The target was a CutA1 divalent ion tolerance family protein from Pseudomonadota.

Target sequence: MIGDLPGDGSDIRLVYCPFADEEEARTIARTVVREQLAACANIMAPALAICHWQGELTETAEVPVLFKTALPQSKALVARIVHLHSYDEPAVLVLPVDYCPPSFRAWVMGQTLAID

Starting minibinder: SLEKITEEEKEKARKQMAKYSAYIREAVEKEGLSTEEVKGYIATRLLRLAIQDPKNEQILDELLEELGEEFGLSEEEVEDVRKELEKLIEKAR

Every structure and outcome below was predicted by computer, and none was measured in the lab.

## Arg48 to Trp

After the replacement of binder Arg48 with Trp, the predicted interface was plausibly as stable as before. From helix 2, the arginine had hydrogen-bonded to the backbone of target Glu35, Gln36 and Thr112. Tryptophan instead lay against target Pro72, Gln73, Leu113 and Ala114 and bonded to the Leu113 backbone, while binder Tyr20 and Tyr23 lost touch with that leucine. Gains and losses may have cancelled out, and the starting design remained the incumbent.

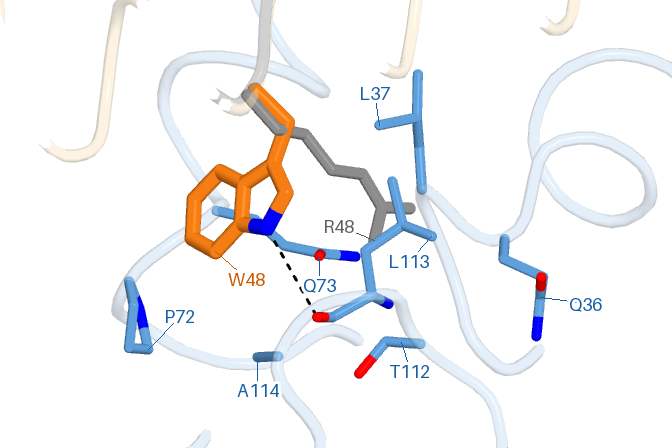
Arg48 to Trp, with the old side chain in gray, the new one in orange and target residues, including Gln36, Gln73 and Leu113, in blue. Throughout, dashed lines are the polar contacts of just the one model drawn; the discussion ignores those that don't recur across predictions.

## Leu88 to Thr

Leu88 to Thr made the binder far inferior to the incumbent in predicted binding. The leucine, on helix 4, had rested against target Arg80 and His83, whereas the mutant could not be placed reliably on the target. Threonine is shorter, more polar and less comfortable in a helix, so it was probably a poor filler for that space.

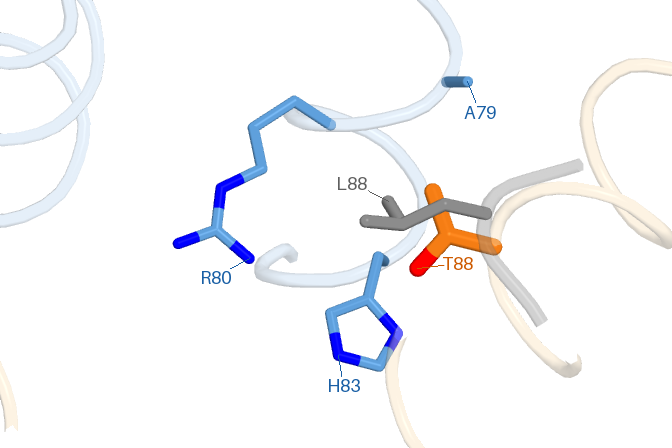
Leu88 to Thr beside target Ala79, Arg80 and His83.

## Tyr23 to Asn

For the Tyr23 to Asn mutant, computed binding was much stronger than the incumbent's. On helix 1, the tyrosine had simply leaned on target Leu113. Asparagine kept that contact and added a hydrogen bond to target Gln36, suggesting that a compact amide suited this partly polar spot better than a large ring. The mutant became the incumbent.

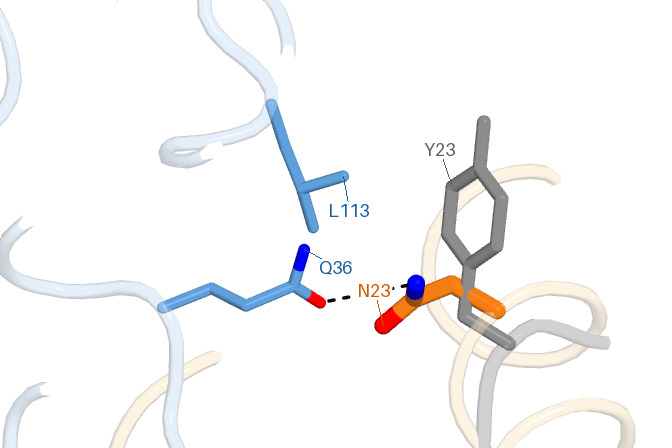
Tyr23 to Asn with target Gln36 and Leu113.

## Gly40 to Arg

Carrying Gly40 to Arg, the design was predicted to be a far weaker binder than the incumbent. This helix 2 glycine had only grazed target Glu35 and Arg80, and with arginine no dependable binding arrangement emerged. A glycine with little contact can still matter, since its lack of a side chain may let two surfaces approach closely.

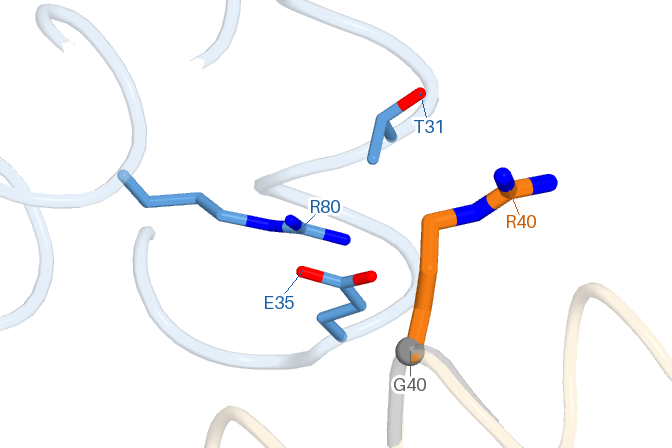
Gly40 to Arg, laid onto the earlier design's pose, near target Thr31, Glu35 and Arg80.

## Leu47 to Tyr

For modelled binding, Leu47 to Tyr was highly detrimental. The leucine reached from helix 2 to Ala76, on a target helix, and the mutant's position on the target was uncertain. Alanine offers a small, shallow nonpolar surface, and the longer, stiffer tyrosine may not have fitted over it.

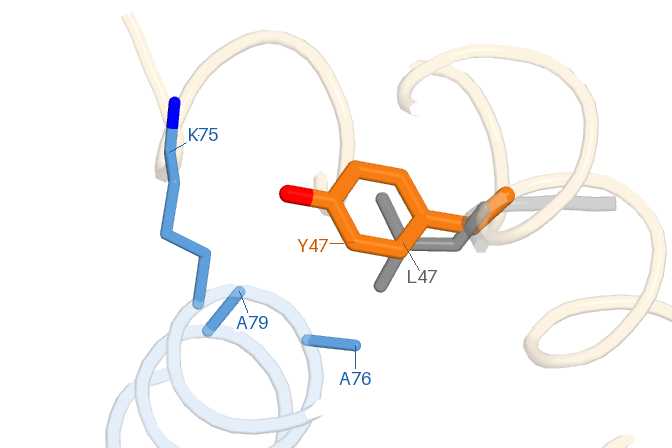
Leu47 to Tyr facing target Lys75, Ala76 and Ala79.

## Glu37 to Tyr

With Glu37 changed to Tyr, the interface was predicted to be far less stable. The glutamate, on helix 2, had formed a salt bridge with target Arg34, but the mutant yielded no trustworthy complex. Either the missing charge or the added ring could have been responsible, and this replacement alone could not separate them.

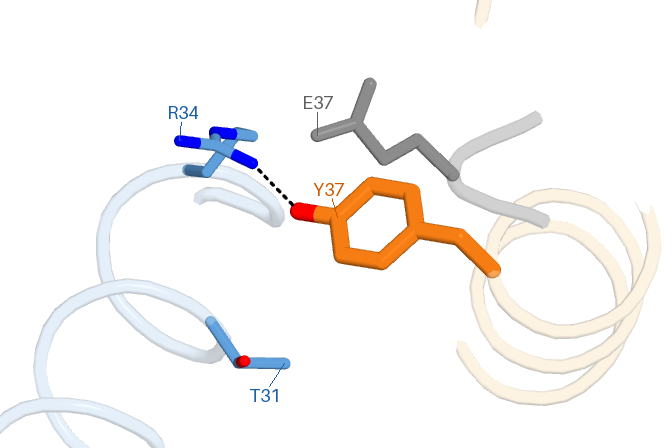
Glu37 to Tyr near target Thr31 and Arg34.

## Ala92 to Gln

Ala92 to Gln left the binder inferior to the incumbent in computed binding. Near the end of helix 4, both side chains made only glancing contact with target Lys75 and Ala79, so the contacts did not explain the decline.

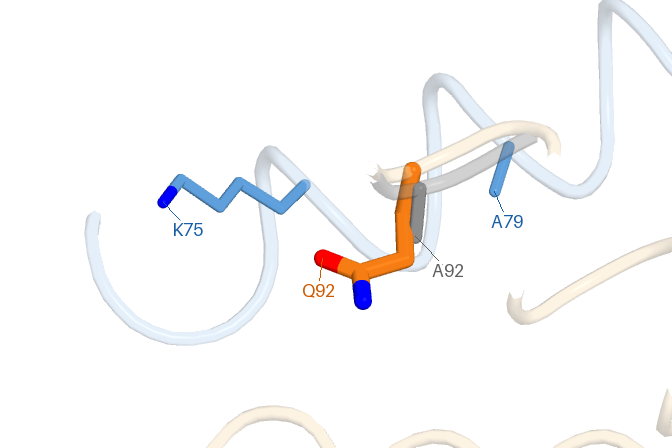
Ala92 to Gln alongside target Lys75 and Ala79.

## Gly40 to His

The Gly40 to His mutant had much weaker predicted binding than the incumbent. Like glycine, histidine scarcely met target Glu35 and Arg80. Elsewhere, however, binder Thr44 came away from target Arg80, and binder Glu84 from target His83. The ring apparently disturbed the neighbouring packing while supplying little of its own.

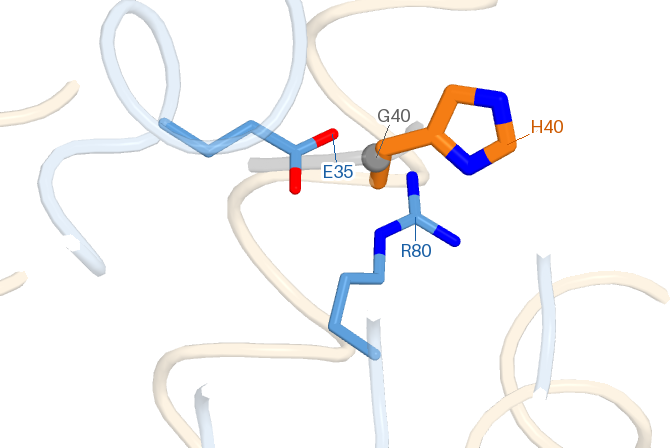
Gly40 to His with target Glu35 and Arg80.

## Leu47 to Ile

With Leu47 changed to Ile, the design was expected to bind far more weakly than the incumbent. Leucine's packing against target Ala76 dwindled to a faint touch. The two side chains are equal in size and both nonpolar, but isoleucine branches nearer the backbone, so shape seemed to be what mattered.

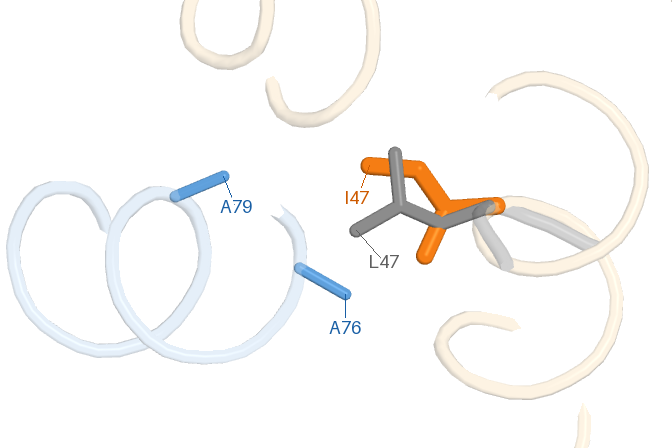
Leu47 to Ile opposite target Ala76 and Ala79.

## Leu47 to Glu

Leu47 to Glu was severely detrimental to predicted binding. Glutamate lost target Ala76 without finding a lasting partner, and the binder shifted. Its helix 1 gained hydrogen bonds to target Gln73 and the backbone of Leu113 and Ala114, but binder Glu31, Glu37 and Tyr41 lost their polar links to target Arg34. A carboxylate is costly to bury against a methyl group, which may have prompted the move.

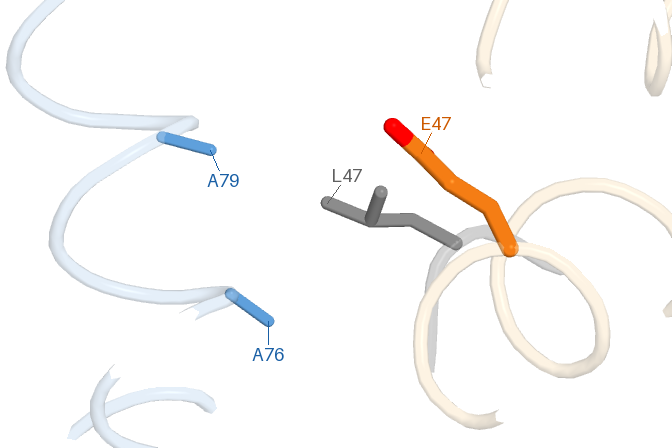
Leu47 to Glu with target Ala76 and Ala79.

## Arg48 to Leu

After Arg48 to Leu, the modelled interface was plausibly more stable. In the incumbent, arginine had hydrogen-bonded to target Gln73 and the backbone of Gln36 and Thr112. Leucine gave up those bonds and nestled against target Gln73, Ala76 and Leu113, while binder Arg45 took over from Asn23 in touching Leu113. A compact nonpolar side chain perhaps filled this site without arginine's cost of shedding water or tryptophan's bulk. This replacement was carried forward.

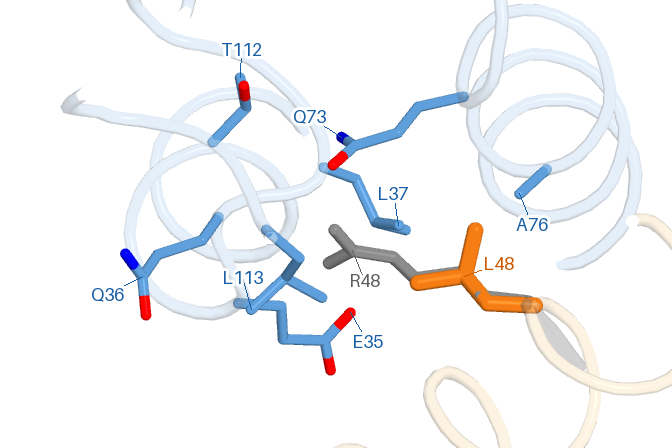
Arg48 to Leu among target residues including Gln36, Gln73, Ala76, Thr112 and Leu113.

## Arg45 to Trp

In predicted binding, Arg45 to Trp made the design greatly inferior to the incumbent. The helix 2 arginine had bonded to the backbone of target Glu35 and lain along Leu113, whereas tryptophan merely brushed that leucine. Binder Asn23 also lost its bond to target Gln36, and binder Thr44 traded target Arg80 for Glu35. A rigid ring probably could not copy arginine's combination of a flexible stem and a polar tip.

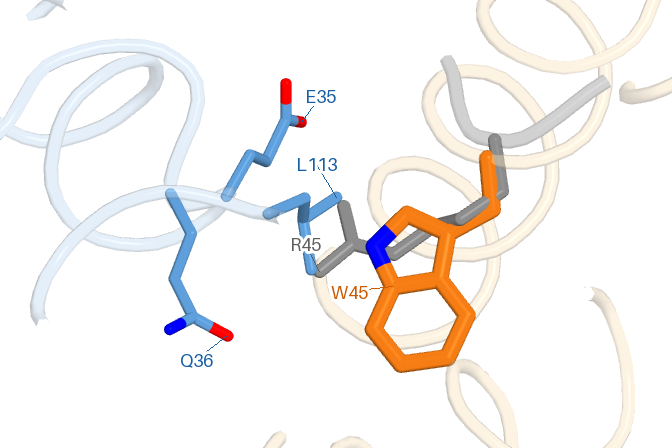
Arg45 to Trp near target Glu35, Gln36 and Leu113.

## Gly40 to Thr

For the Gly40 to Thr mutant, modelled binding was far weaker than the incumbent's. Contact with target Glu35 and Arg80 stayed marginal, and again binder Thr44 parted from target Arg80 and binder Glu84 from target His83. That a modest side chain repeated histidine's pattern suggested there was very little room here.

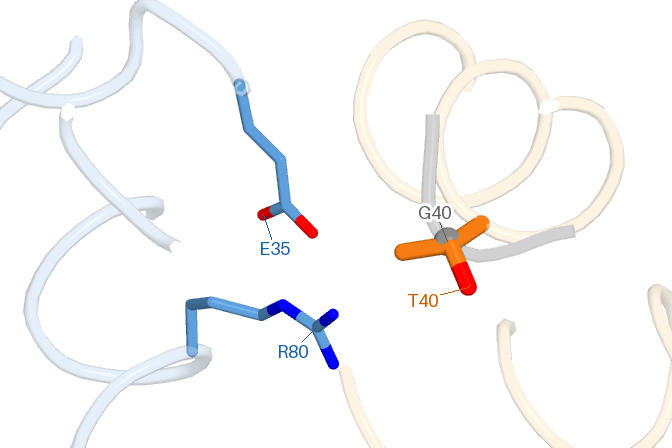
Gly40 to Thr beside target Glu35 and Arg80.

## Leu48 to His

Carrying Leu48 to His, the binder was predicted to be much weaker than the incumbent. Histidine still met target Gln73 and Leu113 but lost Ala76, and a new contact between binder Gln16 and target Ile115 did not compensate. Size alone was an unlikely cause, since tryptophan had matched arginine. Histidine may have offered neither leucine's nonpolar fit nor the backbone hydrogen bonding of those larger residues.

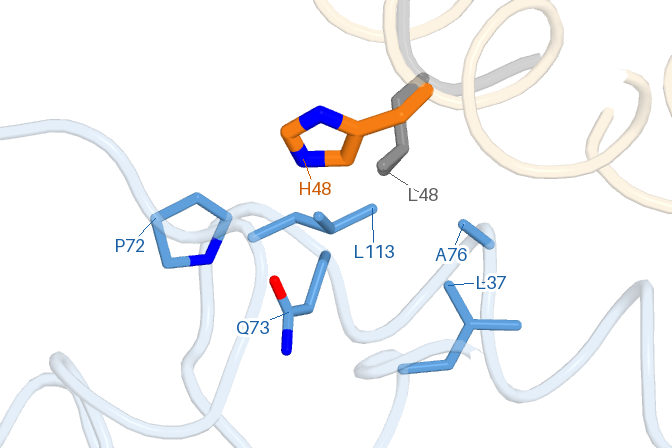
Leu48 to His among target residues including Gln73, Ala76 and Leu113.

## Lys87 to Asp

For computed binding, Lys87 to Asp was beneficial. The lysine on helix 4 had rested against target His83, and aspartate preserved that contact while adding a hydrogen bond to it. A short carboxylate can accept a bond from a histidine ring, which plausibly accounted for the gain. The mutant became the incumbent.

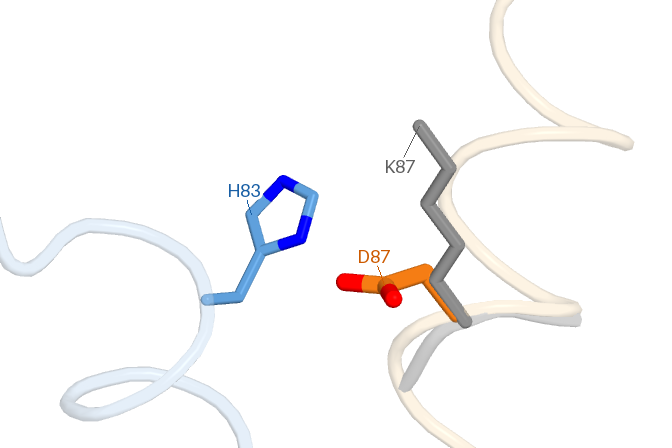
Lys87 to Asp next to target His83.

## Asn23 to Tyr

After Asn23 to Tyr, which restored the starting residue, the predicted interface was less stable. The hydrogen bond from this position to target Gln36 gave way to packing against target Leu113. Binder Arg45 picked up a bond to Gln36 and binder Leu48 reached target Leu37, but these apparently fell short of what asparagine had provided. Asn23 stayed.

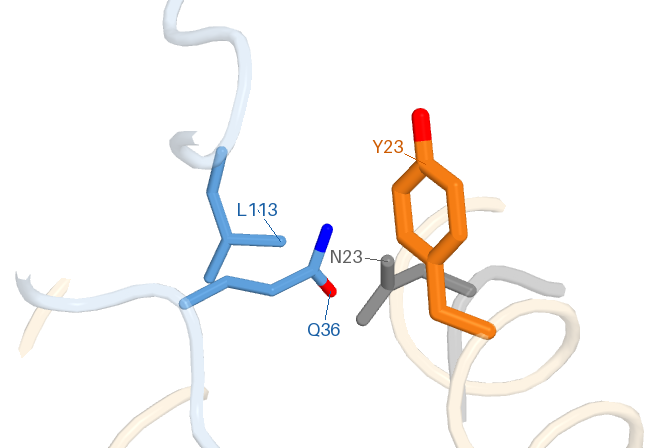
Asn23 to Tyr with target Gln36 and Leu113.

## Glu37 to Gln

Glu37 to Gln left the binder on par with the incumbent in predicted binding. The salt bridge to target Arg34 faded to a slight contact, while binder Tyr41 settled against that arginine. The charge thus seemed dispensable, pointing to tyrosine's bulk or shape as the likelier problem in the earlier mutant at position 37. The incumbent kept its glutamate.

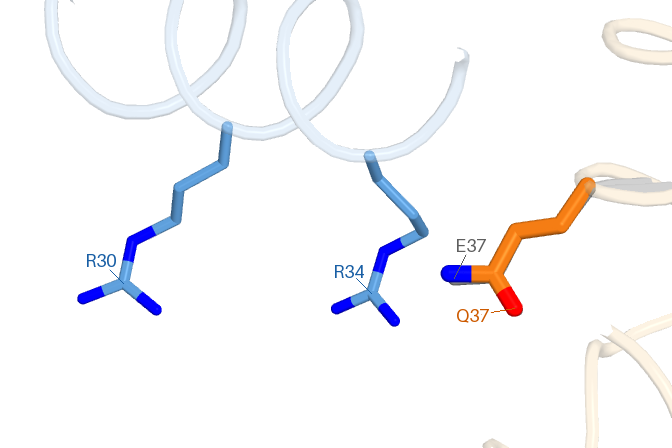
Glu37 to Gln near target Arg30 and Arg34.

## Glu84 to Gly

The Glu84 to Gly mutant's computed binding was about level with the incumbent's. Glycine removed a salt bridge from helix 4 to target Arg80, along with most of this position's contact with target His83. Salt bridges often contribute little when water competes for both partners, and that may have applied here. The replacement was not carried forward.

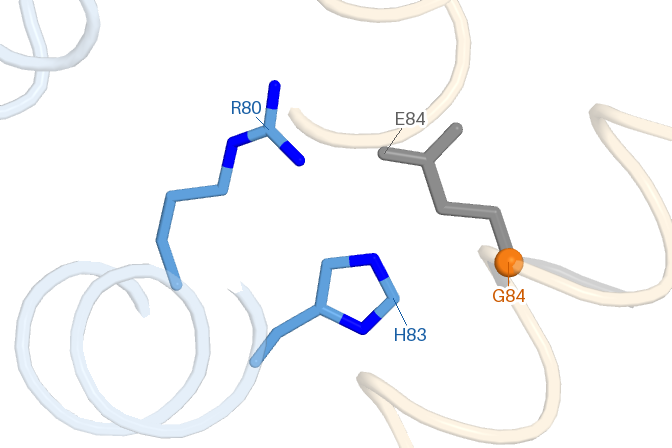
Glu84 to Gly opposite target Arg80 and His83.

## Tyr20 to Lys

With Tyr20 changed to Lys, the design was predicted to be a weaker binder than the incumbent. The helix 1 tyrosine had lain against target Leu113, but lysine made no consistent contact. Although binder Arg45 gained a bond to target Gln36 and binder Leu48 met target Leu37, losing the ring's cover over a nonpolar side chain probably cost more.

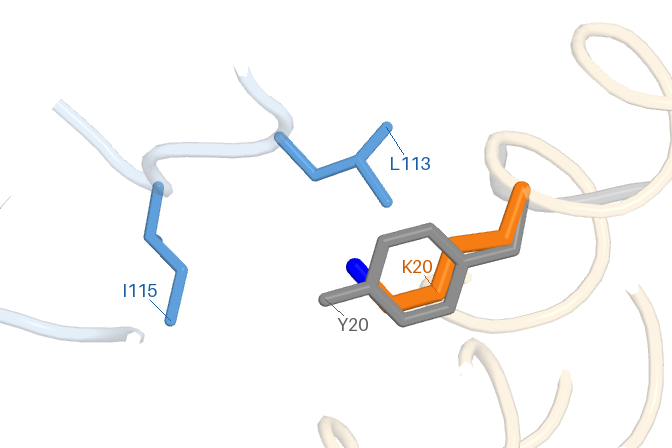
Tyr20 to Lys with target Leu113 and Ile115.

## What the predictions favored

The best design overall carried Tyr23 to Asn, Arg48 to Leu and Lys87 to Asp. Its interface was modelled with confidence, and its predicted binding was far better than the starting design's.

Final sequence: SLEKITEEEKEKARKQMAKYSANIREAVEKEGLSTEEVKGYIATRLLLLAIQDPKNEQILDELLEELGEEFGLSEEEVEDVRKELEDLIEKAR

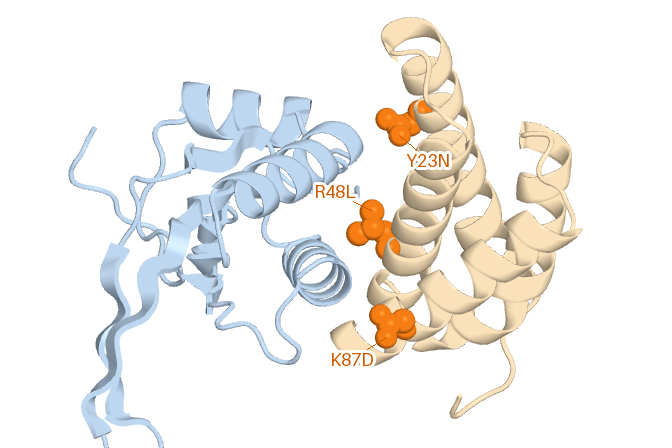
The whole final complex, with the target in pale blue, the binder in pale orange and the side chains that differ from the start as orange spheres.

The predictions favored closely fitted nonpolar side chains on the binder: Leu47 on target Ala76, Leu48 among target Gln73, Ala76 and Leu113, Leu88 against target Ala79, Arg80 and His83, and the ring of Tyr20 on target Leu113. Around these, they favored specific hydrogen bonds, from Asn23 to target Gln36, Arg45 to the backbone of target Glu35, and Asp87 to target His83. The salt bridges from binder Glu37 and Glu84 seemed less important, since either could be given up with little predicted effect.

On the binder, the predictions argued against rings at positions 37 and 45, histidine at 48, threonine at 88 and even a change as mild as isoleucine at 47. They also favored leaving small residues small, with alanine at 92 and, above all, glycine at 40, where the target appeared to leave little room for a side chain.